User: What surface does the binder cover on this prephenate dehydrogenase from Alteromonadaceae?

Target, possibly a single domain of the enzyme: MNQVIDSLKQNLQLLYRKALDADARLDQLSAQGKGKFQQIFPAHAGFGTDNTRFSPYVAEVAEQVLQIEQAIDTPEPELIADTVKKMELLFSTLANFSASLKS

Starting minibinder, 66 residues: MAGGFDRHQQIIAEVFARNSDPEDLRDLIEFLEEKLRNDSDLTPRRRAIFRKTLRVLRRRLRELEA

Folding the sequences together gives this model.
């Protein structure tokens, strides 16, 4: 369990750095009048928030990691699985966004 | 930009500060400082957000190292 929590925290730190950089680029694009920004994820993706920036989604994942860490007993497997799924969605979407900027 | 540092952005920074040990805080602080020095494309709003995020992270680092 502690090794799983440590891995989740390491991934969370990487996600936060990537999201901060991506949000900065989205702000830049918006300031240039390229503002057709839609919500990053649709409502059915499973996030409890919707936003045109990445950081709020990463914050939701951060709260889930905290819940897993603070569990007195073994945390629910569904919470761990949902957290991993959300992290994978964020990493994939951030990677696609970053690749789109290279052109 | 209404009100300077976005309340949502403050909350996000505080959540990450609470989840970070001193080594991770130092790494993130260095990342943000490098961006402020070297990223010429940051908007004024984003620069303000990064500076306020740094204040939250530096405060937390001081708390942990006191």

Advisor: It covers a mostly helical face. Binder helix 1 lies over target L12, Y16, P56, A59 and A62, while helices 2 and 3 meet target Y16, R17 and L20. The loop between those two helices, with its flanking residues, faces a polar edge formed by target D21, R25, D27 and Q28. All structures here are predicted, and every binding outcome is computed from them rather than measured.

User: Tell me if changing the binder by L32→Y compromises binding.

Advisor: Yes, predicted binding falls sharply. Binder L32, in helix 2, only grazes target L20. With tyrosine there, the binder cannot be placed reliably, so its new contacts are unknown. The ring may be too bulky for the space.

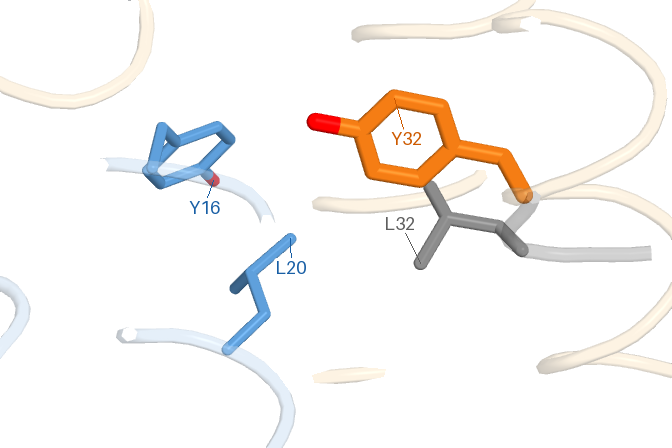
Binder L32→Y near target Y16 and L20, with the old side chain gray, the new one orange and target residues blue. In every panel, a dashed line is a polar contact in that particular model; a bond that most other predictions lack is treated as absent in the text.

User: Suppose D39→E and D41→Q go in together. What happens to binding?

Advisor: It is predicted to decrease. In the binder loop, position 39 trades a salt bridge with target R25, and an awkward closeness to D21, for a hydrogen bond to target Q28. Binder Q41 keeps the contact with Q28 and adds a backbone hydrogen bond. The lost bridge may outweigh these gains, but neither change is tested alone.

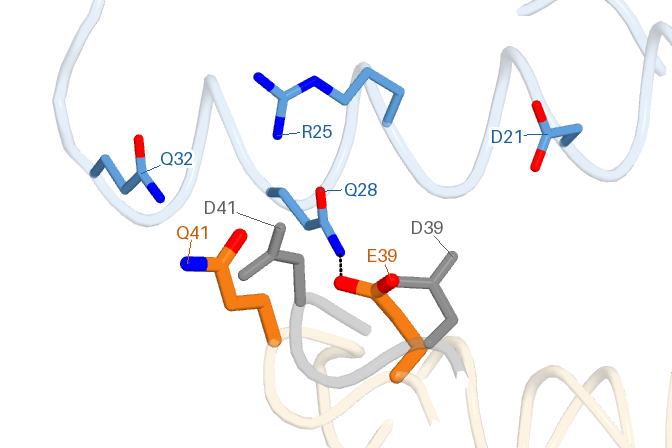
Binder D39→E and D41→Q with target D21, R25, Q28 and Q32.

User: Does L42→V weaken or strengthen the association?

Advisor: It weakens it in the prediction. Binder loop residue L42 brushes target A24 and R25, whereas valine makes no lasting contact. Its branching close to the backbone might suit this loop poorly.

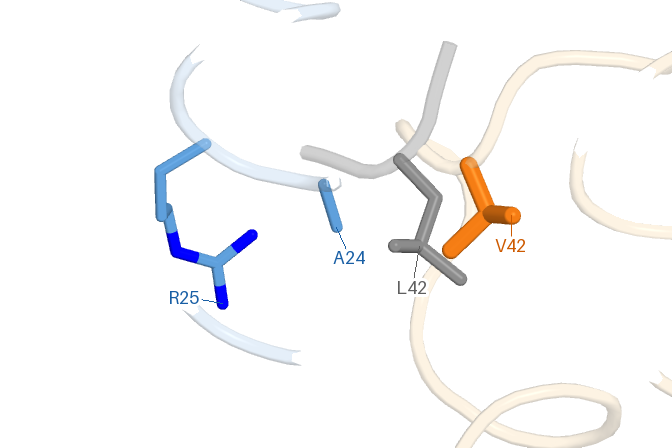
Binder L42→V beside target A24 and R25.

User: After F16→W and R45→Y, does binding go down?

Advisor: Yes, computed binding goes down. In binder helix 1, F16 rests against target L12 and Y16, while the larger tryptophan meets Q13 and Y16. Binder position 45, in helix 3, goes from no stable contact to skimming target D27. Losing the nonpolar contact with L12 could matter, though either change may be responsible.

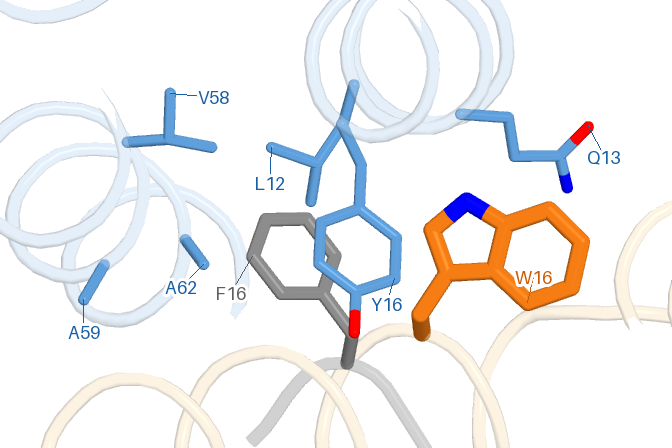
Binder F16→W among target residues including L12, Q13 and Y16.

User: Tell me whether L32→A compromises binding.

Advisor: Yes, modelled binding suffers. Alanine loses the light contact with target L20, although binder V15 gains one with target L66. Since tyrosine also does worse, leucine seems to fill a space of about its own size, perhaps supporting the binder's fold.

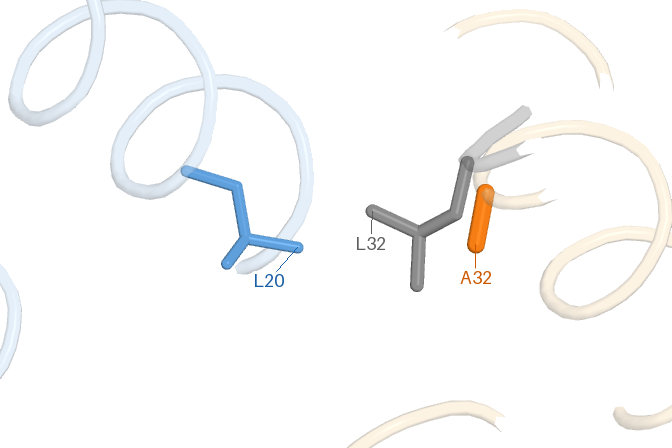
Binder L32→A near target L20.

User: What happens with A13→Q?

Advisor: Predicted binding decreases. Binder A13, in helix 1, lightly touches target Y16, and glutamine finds no lasting partner. Target Q13 also loses its hydrogen bond with binder S20 and gains a backbone one with binder D24, suggesting a local shift.

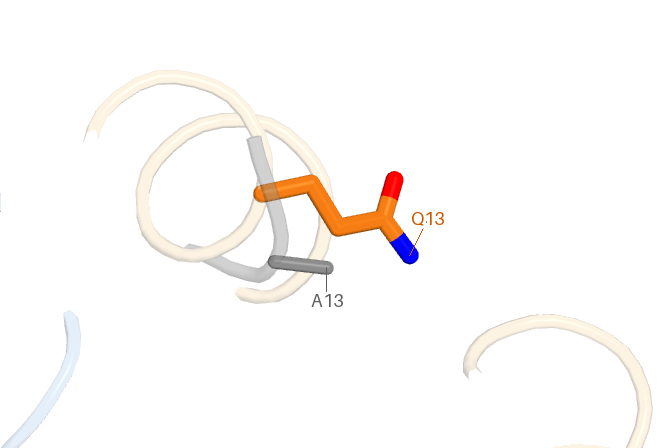
Binder A13→Q, with the old binder laid onto the new pose and no target residue near enough to draw.

User: Does A13→M weaken or strengthen the association?

Advisor: It is expected to weaken it. Methionine settles against target Y16, which alanine only grazes, and binder H8 and V15 gain contacts with target A59 and L66. Both replacements at position 13 lose the hydrogen bond from binder S20 to target Q13, but the contacts do not establish that as the cause.

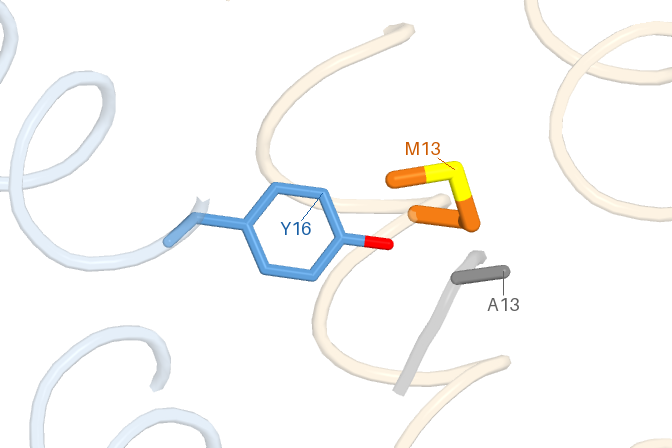
Binder A13→M beside target Y16.

User: After N19→H, does binding go down?

Advisor: No, it stays about level in the prediction. This helix 1 position leaves target L12 for V65 and L66, and hydrogen bonds to the backbone of target A62. The bond from binder S20 disappears here too, so its loss need not be costly. The starting design remains the parent sequence.

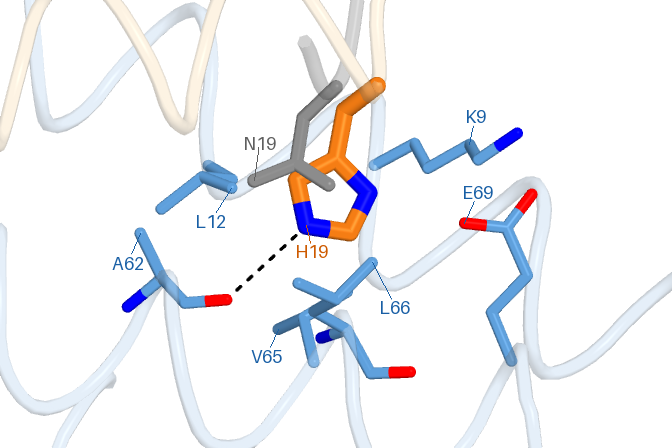
Binder N19→H with target residues including L12, A62, V65 and L66.

User: Tell me if D39→S compromises binding.

Advisor: Yes, computed binding is compromised. Serine escapes the like charge of target D21 but gives up the salt bridge with target R25. Gains elsewhere, including a bridge from binder R18 to target E69, do not compensate. Both rounds that replace binder D39 lose its bridge, suggesting that the pairing matters.

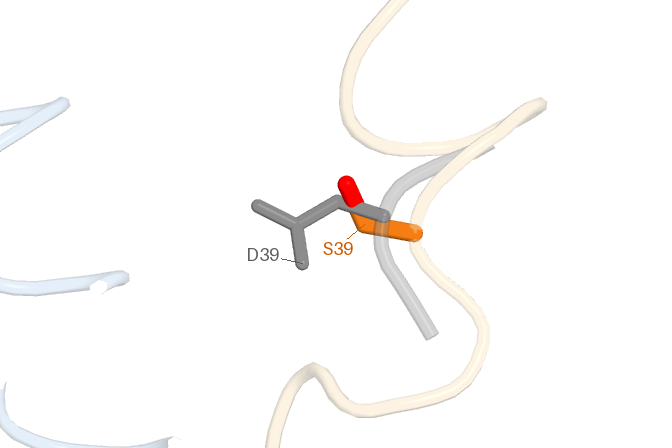
Binder D39→S, with the old binder overlaid on the new pose and no target residue close enough to show.

User: If T43→K and R45→Y are introduced, what happens?

Advisor: Modelled binding decreases. Binder loop residue T43 sits against target D27 and Q28, while lysine only skims these and A31. Binder position 45 has no stable partner before or after. The bridge from binder D39 to target R25 also disappears, so the loop may be displaced, though the blame cannot be assigned to one change.

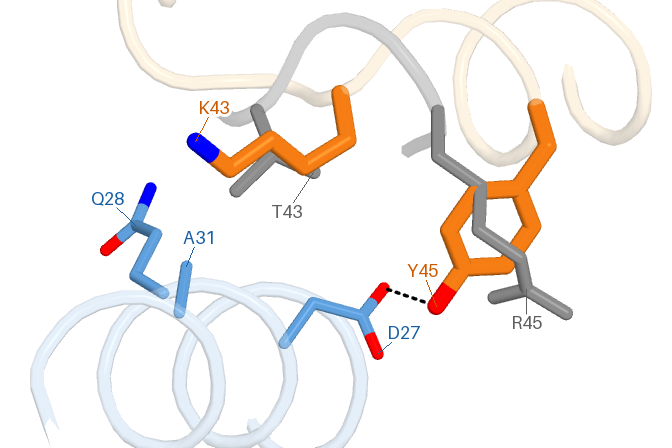
Binder T43→K and R45→Y with target D27, Q28 and A31.

User: Does N19→L weaken or strengthen the association?

Advisor: It strengthens the predicted association, and L19 enters the parent sequence. Where asparagine meets target L12, leucine lies against target K9 and E69, plausibly using the nonpolar stems of those charged side chains. Binder V15 also gains target L66, while binder S20 loses its hydrogen bond.

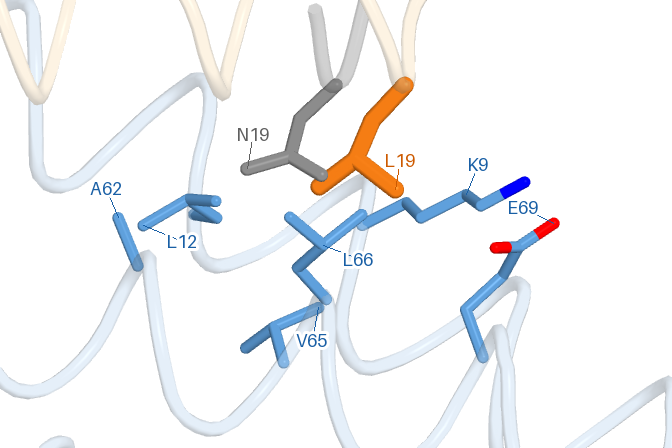
Binder N19→L with target residues including K9, L12, L66 and E69.

User: After F16→H on that parent sequence, does binding go down?

Advisor: No, it is predicted to stay about level. Binder F16 now contacts target Q13 and Y16. Histidine keeps both, adds target L12 and hydrogen bonds to the Q13 backbone, while binder V15 loses target L66. A modestly sized ring may be enough here. The parent sequence keeps F16.

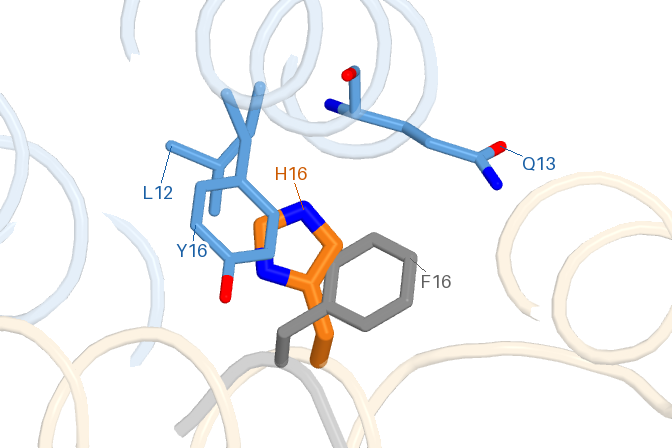
Binder F16→H with target L12, Q13 and Y16.

User: Tell me if L42→M compromises binding.

Advisor: It doesn't; predicted binding strengthens, and M42 is carried forward. Like valine, methionine loses leucine's faint contacts with target A24 and R25, so the benefit looks indirect. Binder F16 regains target L12, binder R18 reaches target L66, and binder L19 adds a backbone hydrogen bond with target K9, although some contacts elsewhere fade. A flexible, unbranched side chain may let the binder settle differently.

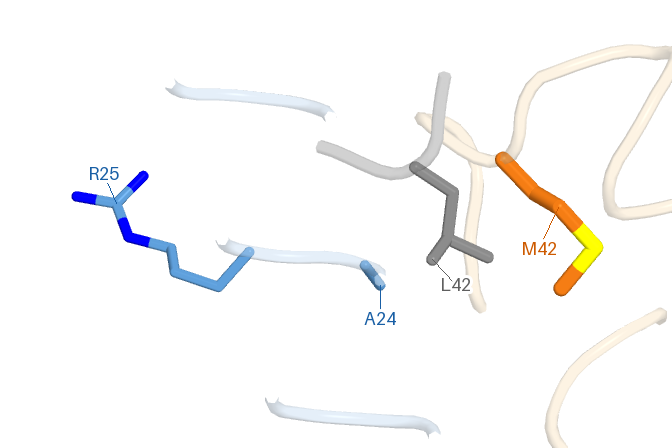
Binder L42→M near target A24 and R25.

User: What happens with L28→Q, F31→W and D41→G together?

Advisor: Computed binding decreases. In binder helix 2, the new glutamine keeps leucine's contact with target Y16 and hydrogen bonds to target Q13 and R17. Tryptophan keeps target R17 and adds L20, while glycine drops a faint contact with target Q28. Binder F16, however, loses target L12 and Y16. A polar group at binder position 28 may disturb this nonpolar patch, but the round does not isolate it.

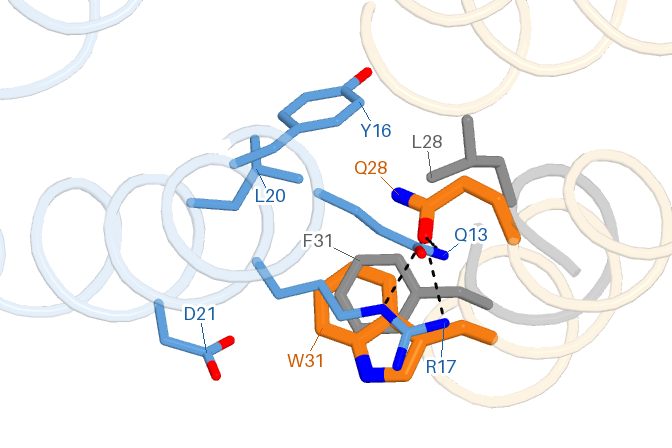
Binder L28→Q and F31→W with target Q13, Y16, R17, L20 and D21.

User: Does combining A2→I, F31→W and I49→E weaken or strengthen the association?

Advisor: It strengthens it in the model, and all three join the parent sequence. Binder W31 again spans target R17 and L20, where phenylalanine meets only R17. Binder L28 gains target Q13 as binder D24 lets go of it. Binder positions 2, near the N terminus, and 49, in helix 3, have no lasting target contact before or after. The broader ring is a plausible contributor, but indirect effects of the other changes remain possible.

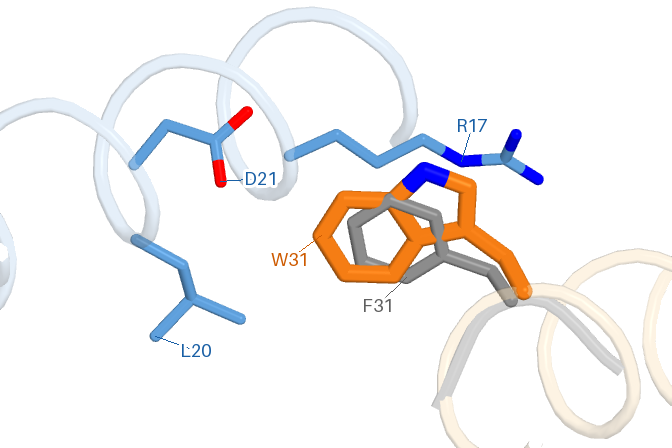
Binder F31→W with target R17, L20 and D21.

User: After D41→G and F50→V, does binding go down?

Advisor: No, predicted binding goes up instead, and both changes are kept. Binder D41 has no stable contact in this parent sequence, whereas glycine brushes target R25 and Q28. In helix 3, valine retains phenylalanine's contact with target L20. Binder I12, W31 and L32 gain target S55, D21 and Y16 respectively, while binder R46 loses target A24. Smaller residues may allow closer seating, though their separate effects are unknown.

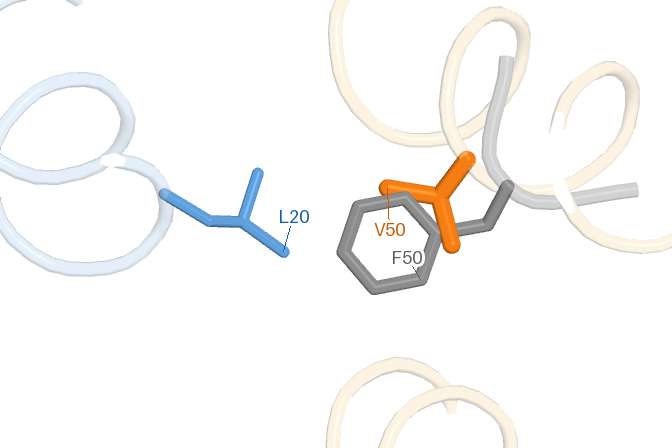
Binder F50→V beside target L20.

User: Which design comes out best overall?

Advisor: It is this one: MIGGFDRHQQIIAEVFARLSDPEDLRDLIEWLEEKLRNDSGMTPRRRAEVRKTLRVLRRRLRELEA

It carries A2→I, N19→L, F31→W, D41→G, L42→M, I49→E and F50→V. It is predicted to bind far better than the starting design, with a confidently modelled interface.

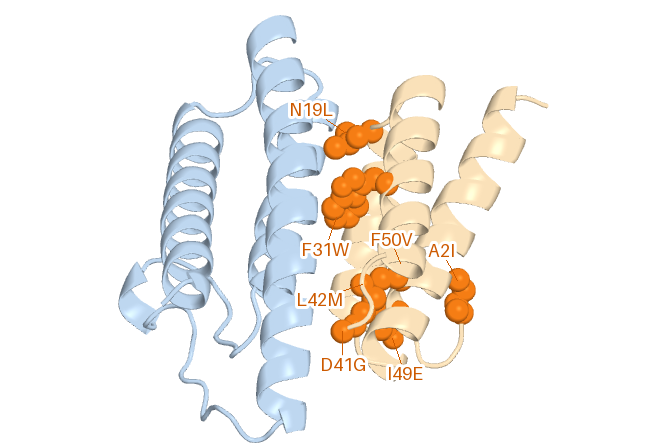
The final complex, with the target pale blue, the binder pale orange and side chains that differ from the start as orange spheres.

User: What does this target want from a binder?

Advisor: The predictions favor nonpolar coverage around target Y16 and L20, supplied by binder I12, F16, L28, W31, L32 and V50. Binder position 16 accepts phenylalanine or histidine, and position 32 prefers leucine to alanine and especially to tyrosine. Binder H8, I11 and V15 extend the coverage along the target helix from P56 to L66, and leucine at binder position 19 reaches target K9 and E69.

At the polar edge, the favored design pairs opposite charges: binder D27 with target R17, binder K35 with target D21, binder D39 with target R25, and binder R46 with target D27. Of these, only D39 is probed directly. The binder loop does best with methionine at 42, while support for W31, G41 and V50 comes only from combined changes.

The predictions argue against enlarging binder A13, replacing D39 or putting valine at 42, and less certainly against binder W16, Q28, K43 and Y45. Extra hydrogen bonds alone do not reliably help, so the predictions favor fitting the nonpolar center while preserving the charge pairs beside it.